The target is the Activator of HSP90 ATPase from Ktedonobacteria, possibly a single domain of it.

Target sequence: MSEIVQELTIEATPENVFHALTLPDGIAGWWSNHVTAEPKVGSLTEVSFENGGIFKLEITELEVGKKVHWRVRLSPHNWEGSTITWNLAPIPQGTSLLFGQHDLTVGDTGYSIEETRAGWEYFLGSLKSYLETGKGTPYVY

Starting binder sequence: RITRLEYAALMMAGPQTIWAIRQQNKEAREAAAKGRKSKYRVRFTEEELRAMLDGFRAYLDERLAQ

Computed backbone of the complex, before any changes:
Amino acid sequence: MSEIVQELTIEATPENVFHALTLPDGIAGWWSNHVTAEPKVGSLTEVSFENGGIFKLEITELEVGKKVHWRVRLSPHNWEGSTITWNLAPIPQGTSLLFGQHDLTVGDTGYSIEETRAGWEYFLGSLKSYLETGKGTPYVY
Amino acid sequence: RITRLEYAALMMAGPQTIWAIRQQNKEAREAAAKGRKSKYRVRFTEEELRAMLDGFRAYLDERLAQ
């Protein structure tokens, strides 16, 4: 069992961060431009990469401006059963974001835990840039 | 040239055909275990897919900034 935890400050309101994590055009701003999503417990957020893999992420906890939790239902990297947690708190500069991915399966999938951590570091930077400037670095072609 | 973080993002998303084949194989195997048909058949072993990923990684390694 492995865990990834990353914390960052975003100069945007917690509500804006929440929308970037839960709405299709929000997620498309920082992660991938092929997204379906609905901000509702039990719904699947689907993030796909053209001609590639699909993440299916079930929303298990949701609190506007505070919390988005995903259970991984499908992943090209064998993440199934892990949880991804986004916790938001207001601060004077905007939002303190605590990202986590928990209960990662140990295994040889060709995409290591250290690479997963670095990949999230990249896309968390994309999220911050999207929210602060209007322009992220999602995976596009 | 690419950065360490760009390398990791490309591994998450970039070997698209390989990820799609792995997911299709997974669906085909699950269907077979239930005695059902899938629109996919298993095309490569996990070992062969691993070798393809290693090739893509070698390509990225050549482009990684120091």

All structures and outcomes described here are computed predictions, untested in the laboratory.

## Mutant 1: position 8

The alanine 8 to glutamate mutant, modelled with the target, was seemingly a weaker binder. Ala8, in the binder's first helix, had rested against target Ala118 and made a backbone hydrogen bond to target Tyr111. The mutant could not be placed reliably, perhaps because a longer, charged side chain did not fit so close to the target's helix. The parent sequence was kept.

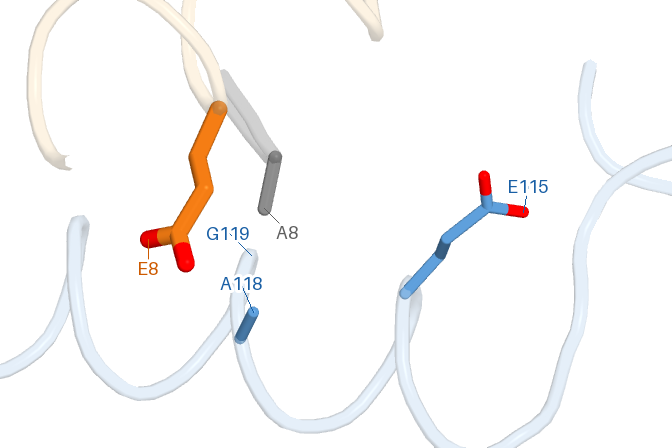
Alanine 8 to glutamate near target Glu115, Ala118 and Gly119, with the old side chain gray, the new one orange and target residues blue. Dashes in these pictures mark polar contacts in a single prediction; a bond that most other predictions lack is treated as absent in the text.

## Mutant 2: positions 26 and 57

Changing lysine 26 to asparagine and arginine 57 to methionine seemed to hurt predicted binding. Lys26 had formed a salt bridge with target Glu80. Arg57, in the binder's second helix, had formed another with target Glu115 and hydrogen-bonded to the backbone of target Gly110. Neither replacement carries a charge, which may explain why no dependable pose emerged. Both were discarded.

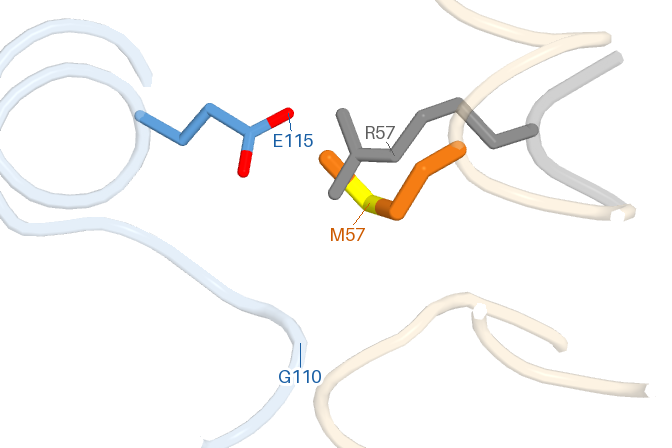
Arginine 57 to methionine, laid onto the parent's pose, near target Gly110 and Glu115.

## Mutant 3: positions 16 and 50

Introducing glutamine 16 to methionine and arginine 50 to leucine brought a decline in predicted binding. Gln16 had hydrogen-bonded to target Tyr139 and Tyr141, while Arg50 had paired with target Asp108. Hydrophobic side chains cannot reproduce these bonds, but with the pose uncertain, neither substitution could be singled out. The parent sequence stood.

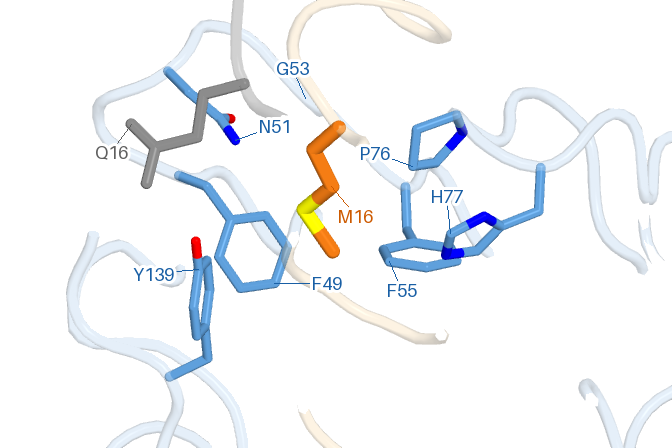
Glutamine 16 to methionine near target Phe49, Asn51, His77 and Tyr139.

## Mutant 4: position 50

With arginine 50 changed to lysine, the modelled interaction was reinforced. The contacts did not explain why: Lys50, in the second helix, gave up the salt bridge to target Asp108 and found no lasting partner, and binder Gln16 lost its hydrogen bond to target Tyr139. Those bonds were apparently dispensable. This mutant became the parent sequence.

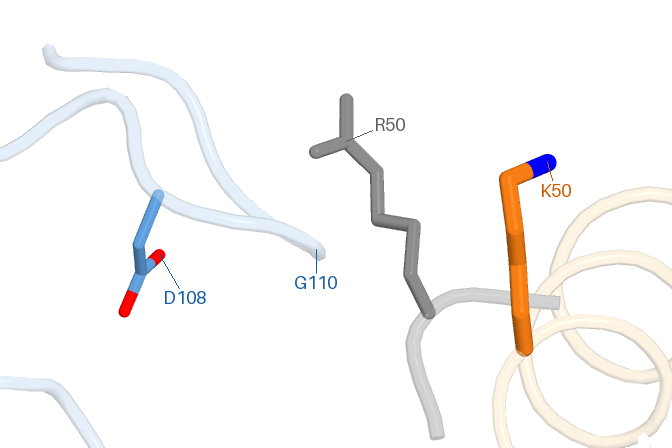
Arginine 50 to lysine near target Asp108 and Gly110.

## Mutant 5: position 57

The arginine 57 to methionine mutant, modelled in the complex, appeared to be a much weaker binder and was dropped. Its pose was unreliable. Methionine is long and flexible, but lacks the guanidinium group that had linked Arg57 to target Glu115 and Gly110. Since the substitution was made alone this time, the loss could be traced to this position.

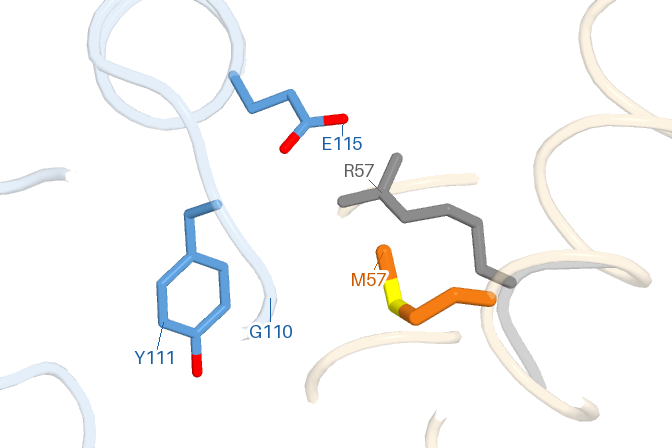
Arginine 57 to methionine, superimposed on the parent's pose, near target Gly110, Tyr111 and Glu115.

## Mutant 6: positions 12 and 53

Changing methionine 12 to phenylalanine and leucine 53 to glutamate seemed to hurt predicted binding badly. Met12, in the first helix, had nestled among target His77, Trp79, Tyr111 and Gly119, while Leu53, in the second, had touched target Thr109. No clear binding mode remained. Either the rigid ring or the new negative charge near an acidic stretch of the target might have been responsible, and neither was kept.

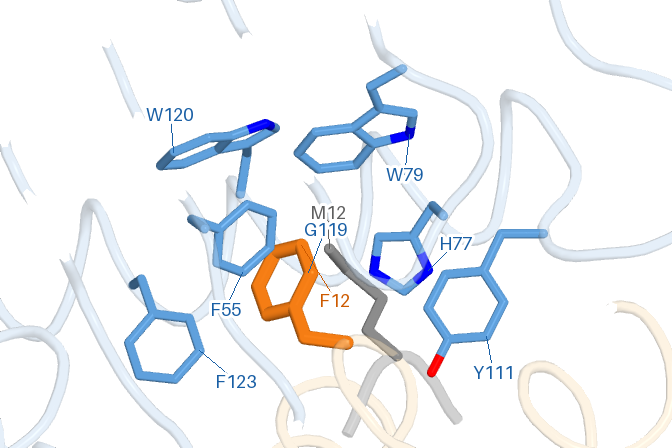
Methionine 12 to phenylalanine among target Phe55, His77, Trp79, Tyr111 and Phe123.

## Mutant 7: position 57

Introducing arginine 57 to valine produced a steep decline in predicted binding, with no trustworthy pose. Valine is short, uncharged and poorly suited to helices. Like methionine, it cannot bond to target Glu115 or Gly110, so the shared loss of these polar links was the likeliest cause. The parent sequence retained Arg57.

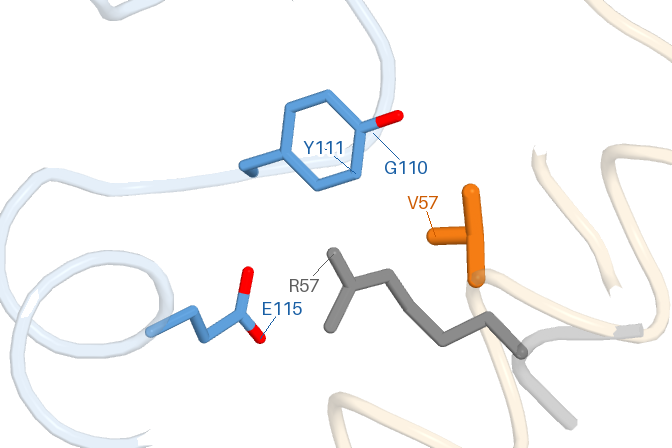
Arginine 57 to valine, overlaid on the parent's pose, near target Gly110, Tyr111 and Glu115.

## Mutant 8: positions 12 and 14

With methionine 12 to phenylalanine and glycine 14 to phenylalanine, the modelled interaction was greatly reinforced. The binder shifted, and Phe12 settled against target Trp31, Phe49, Phe55, His77 and Phe123, with a backbone hydrogen bond to His77. Binder Gln16 gained a hydrogen bond to target Asn51, while binder Leu5 left target Ala118.

An aromatic ring plausibly suited this aromatic pocket, which cast suspicion on Glu53 in mutant 6. Phe14 made no consistent target contact, but replacing the flexible glycine may have steadied the first helix, so the credit could not be divided. Both substitutions entered the parent sequence.

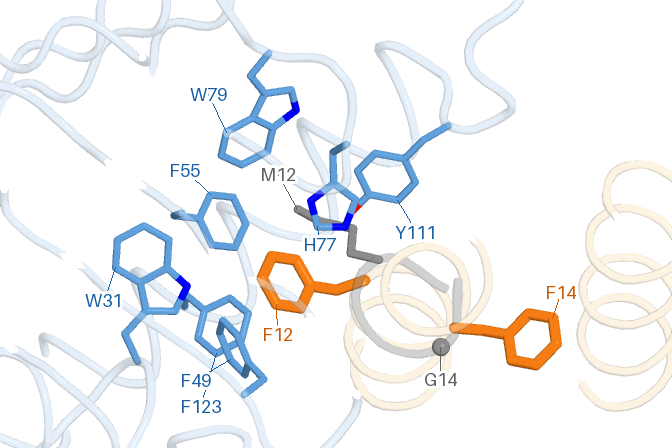
Methionine 12 to phenylalanine and glycine 14 to phenylalanine, with target Trp31, Phe49, Phe55, His77 and Phe123.

## Mutant 9: positions 4 and 12

The mutant combining arginine 4 to tyrosine with phenylalanine 12 to valine was, as modelled, a far weaker binder. Its position on the target was uncertain. Tyrosine could not maintain the salt bridge from the binder's Arg4 to target Glu121, and valine was probably too short to fill the aromatic pocket. Both were rejected.

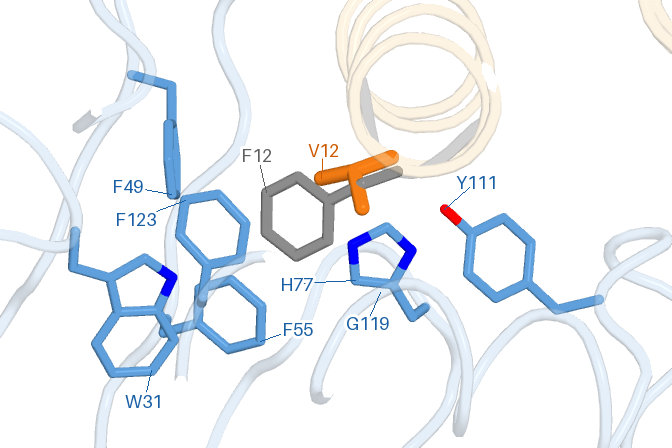
Phenylalanine 12 to valine among target Trp31, Phe49, Phe55, His77 and Phe123.

## Mutant 10: positions 8 and 12

Changing alanine 8 to arginine and phenylalanine 12 to serine seemed to do severe harm to predicted binding, and no convincing pose was found. Arginine may have crowded target Ala118, as suspected for glutamate earlier, while the small, polar serine would have left the pocket largely empty. The parent sequence was unchanged.

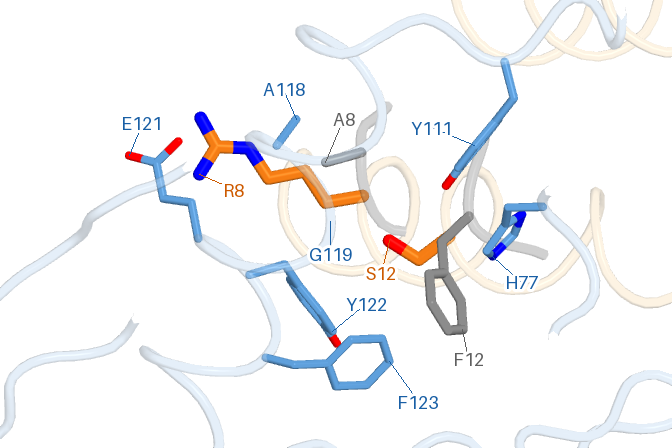
Alanine 8 to arginine and phenylalanine 12 to serine near target His77, Ala118, Tyr122 and Phe123.

## Mutant 11: positions 16 and 53

Introducing glutamine 16 to histidine and leucine 53 to isoleucine gave essentially no shift in predicted binding. His16 preserved glutamine's packing against target Phe49, Asn51, Gly53, Pro76 and His77, kept the hydrogen bond to Asn51 and added one to His77. Ile53 touched target Gly110 as leucine had, and binder Lys50 picked up a salt bridge to target Asp108. The extra bonds brought no evident benefit, so the parent sequence stayed.

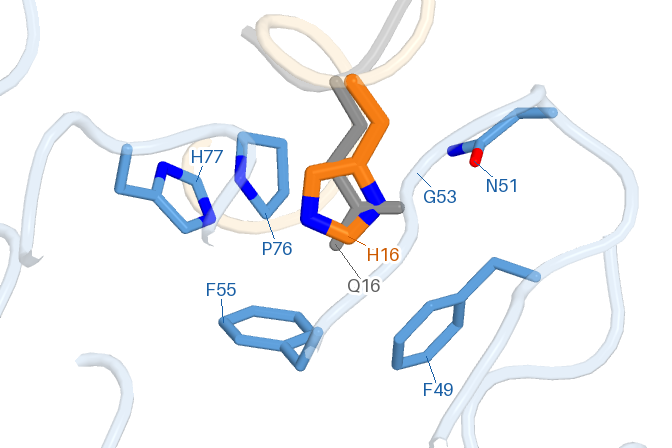
Glutamine 16 to histidine near target Phe49, Asn51, Pro76 and His77.

## Mutant 12: positions 16 and 57

With glutamine 16 to glutamate and arginine 57 to glycine, the modelled interaction was badly undermined and the pose became doubtful. Glutamate would have put a charge into a closely packed site beside target Asn51. However, losing Arg57 had been very costly by itself and could have accounted for the whole result. Neither substitution was kept.

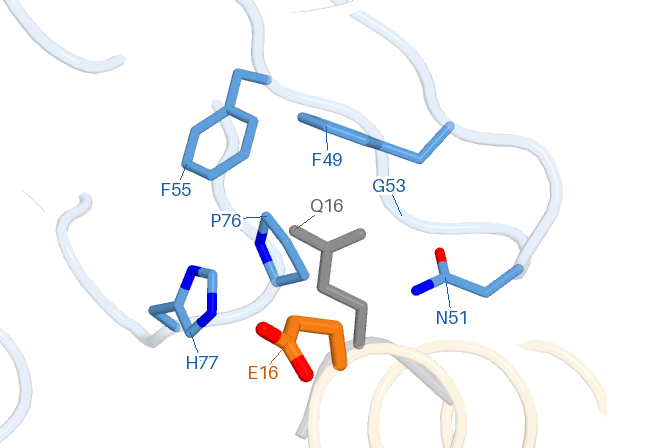
Glutamine 16 to glutamate, laid onto the parent's pose, near target Phe49, Asn51, Pro76 and His77.

## Mutant 13: positions 15 and 16

The mutant with proline 15 to alanine and glutamine 16 to phenylalanine, modelled on the target, looked like a weaker binder. In the first helix, Ala15 kept proline's contact with target Tyr111 but no longer reached target His77. Phe16 added packing against target Phe55 but could not hydrogen-bond to target Asn51. Binder Phe12 also lost its contact with target Trp31 and its backbone bond to His77. New contacts from binder Trp19 and Arg22 apparently did not compensate, and the mutant was set aside.

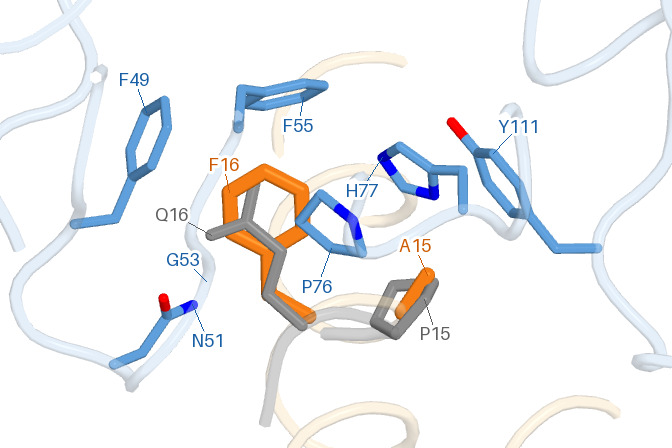
Proline 15 to alanine and glutamine 16 to phenylalanine near target Asn51, Phe55, His77 and Tyr111.

## Mutant 14: positions 13 and 57

Changing alanine 13 to valine and arginine 57 to methionine seemed to hurt predicted binding greatly. Val13, in the first helix, preserved alanine's backbone bond to target Asn51 and its packing against target Tyr139. Met57 leaned on target Tyr111 but lost the links to target Glu115 and Gly110, probably the main cost given mutant 5. Binder Phe12 also traded target Phe49 for Trp79 and Gly119. The parent sequence was retained.

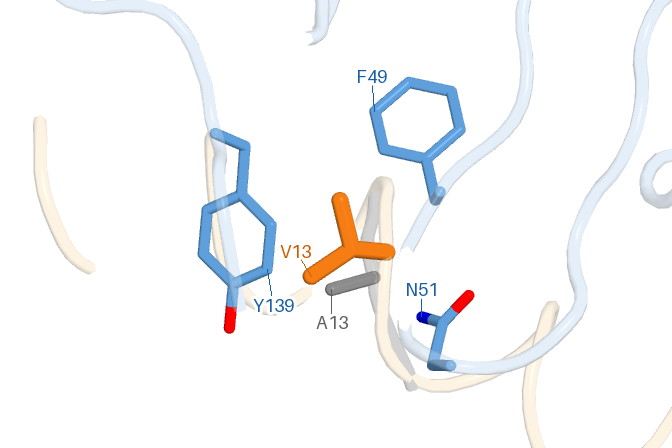
Alanine 13 to valine near target Phe49, Asn51 and Tyr139.

## Mutant 15: positions 12 and 57

Introducing phenylalanine 12 to histidine and arginine 57 to asparagine led to a sharp decline in predicted binding, without a well-defined pose. Histidine offered the hydrophobic pocket a more polar ring, while asparagine, though polar, lacked the reach and charge to pair with target Glu115. Their effects could not be separated, and both were dropped.

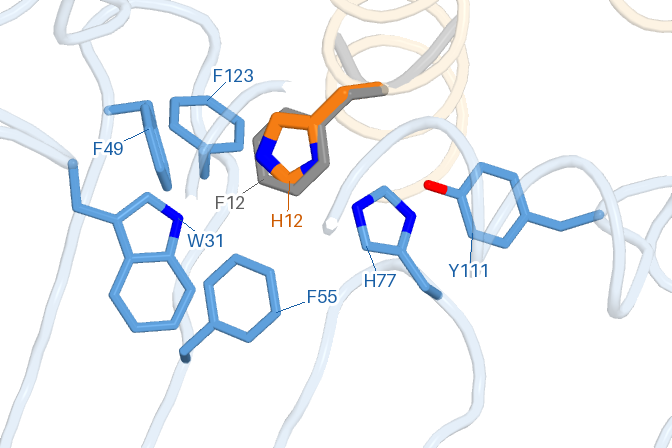
Phenylalanine 12 to histidine among target Trp31, Phe49, Phe55, His77 and Phe123.

## Mutant 16: positions 12 and 15

With phenylalanine 12 to leucine and proline 15 to arginine, the modelled interaction was about as strong as before. Leu12 touched only target His77 and Tyr111, giving up the deeper aromatic contacts. Arg15 bonded to the backbone of target Gly110 and paired with target Glu115, while binder Arg57 lost that salt bridge. The new arginine thus seemed to take on Arg57's role, and may have offset shallower packing. The parent sequence remained in place.

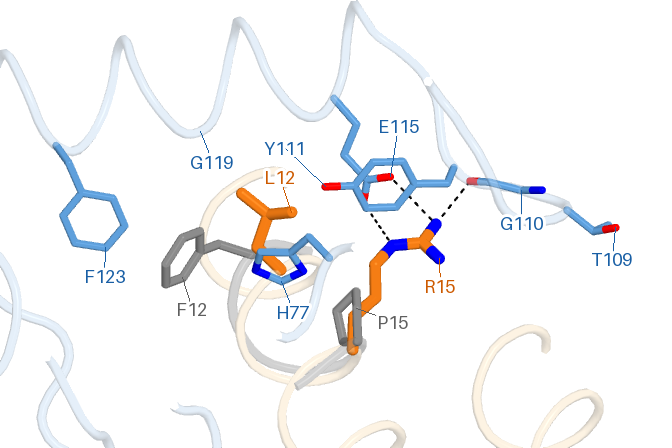
Phenylalanine 12 to leucine and proline 15 to arginine near target His77, Gly110, Tyr111 and Glu115.

## Mutant 17: positions 7 and 15

The mutant with tyrosine 7 to arginine and proline 15 to valine, modelled in the complex, was seemingly a stronger binder. Tyr7, in the first helix, had only grazed target Glu115, whereas Arg7 formed a salt bridge with it alongside binder Arg57. Val15 kept proline's contacts with target His77 and Tyr111 while restoring a backbone amide that could support the helix. Either substitution might have helped, although binder Phe12 lost touch with target Trp31. Both were carried forward.

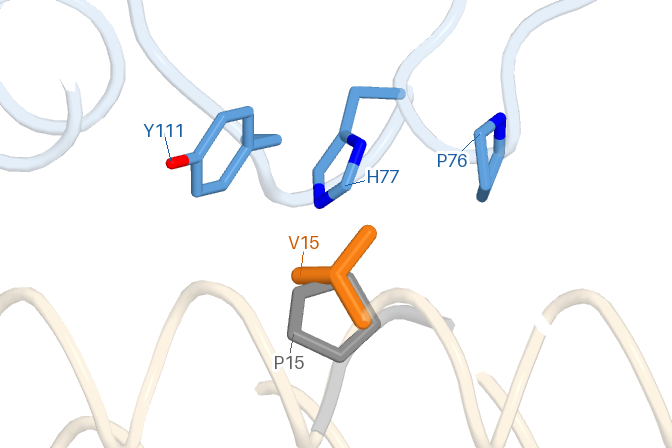
Proline 15 to valine near target Pro76, His77 and Tyr111.

## What the predictions favor

Mutant 17 was the best design overall, predicted to bind far better than the starting sequence. Its new residues were Arg7, Phe12, Phe14, Val15 and Lys50.

Final binder sequence: RITRLERAALMFAFVQTIWAIRQQNKEAREAAAKGRKSKYRVRFTEEELKAMLDGFRAYLDERLAQ

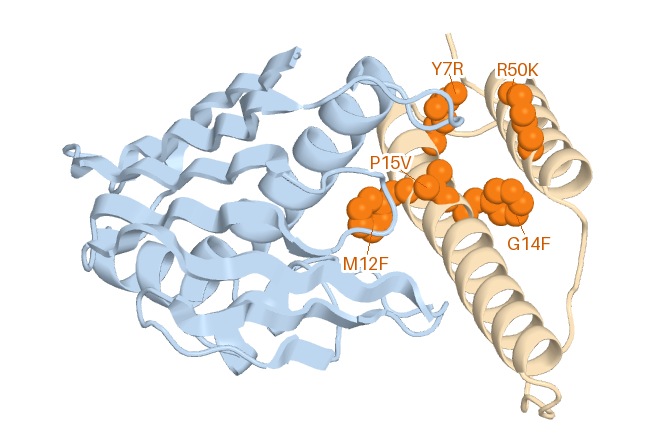
The final complex, with the target pale blue, the binder pale orange and side chains that differ from the start as orange spheres.

The predictions favored positive charge facing the target's helix, with binder Arg7 and Arg57 at Glu115 and binder Arg4 at Glu121. Arg57 had the clearest support, since every mutant that replaced it fared worse. A salt bridge from binder position 50 to target Asp108 appeared unnecessary.

At binder position 12, they favored a large hydrophobic side chain, with phenylalanine reaching target Phe49, Phe55, His77 and Phe123. Leucine was tolerated in the company of Arg15. Binder position 16 suited glutamine or histidine, both able to pack closely and hydrogen-bond to target Asn51. Valine at binder position 15 covered target His77 and Tyr111, and the small Ala8 fitted against target Ala118.

The predictions argued against uncharged residues at binder position 57 and long, charged ones at position 8. More tentatively, because these were only tried in pairs, they disfavored small or polar residues at 12, hydrophobic ones at 16 and a negative charge at 53.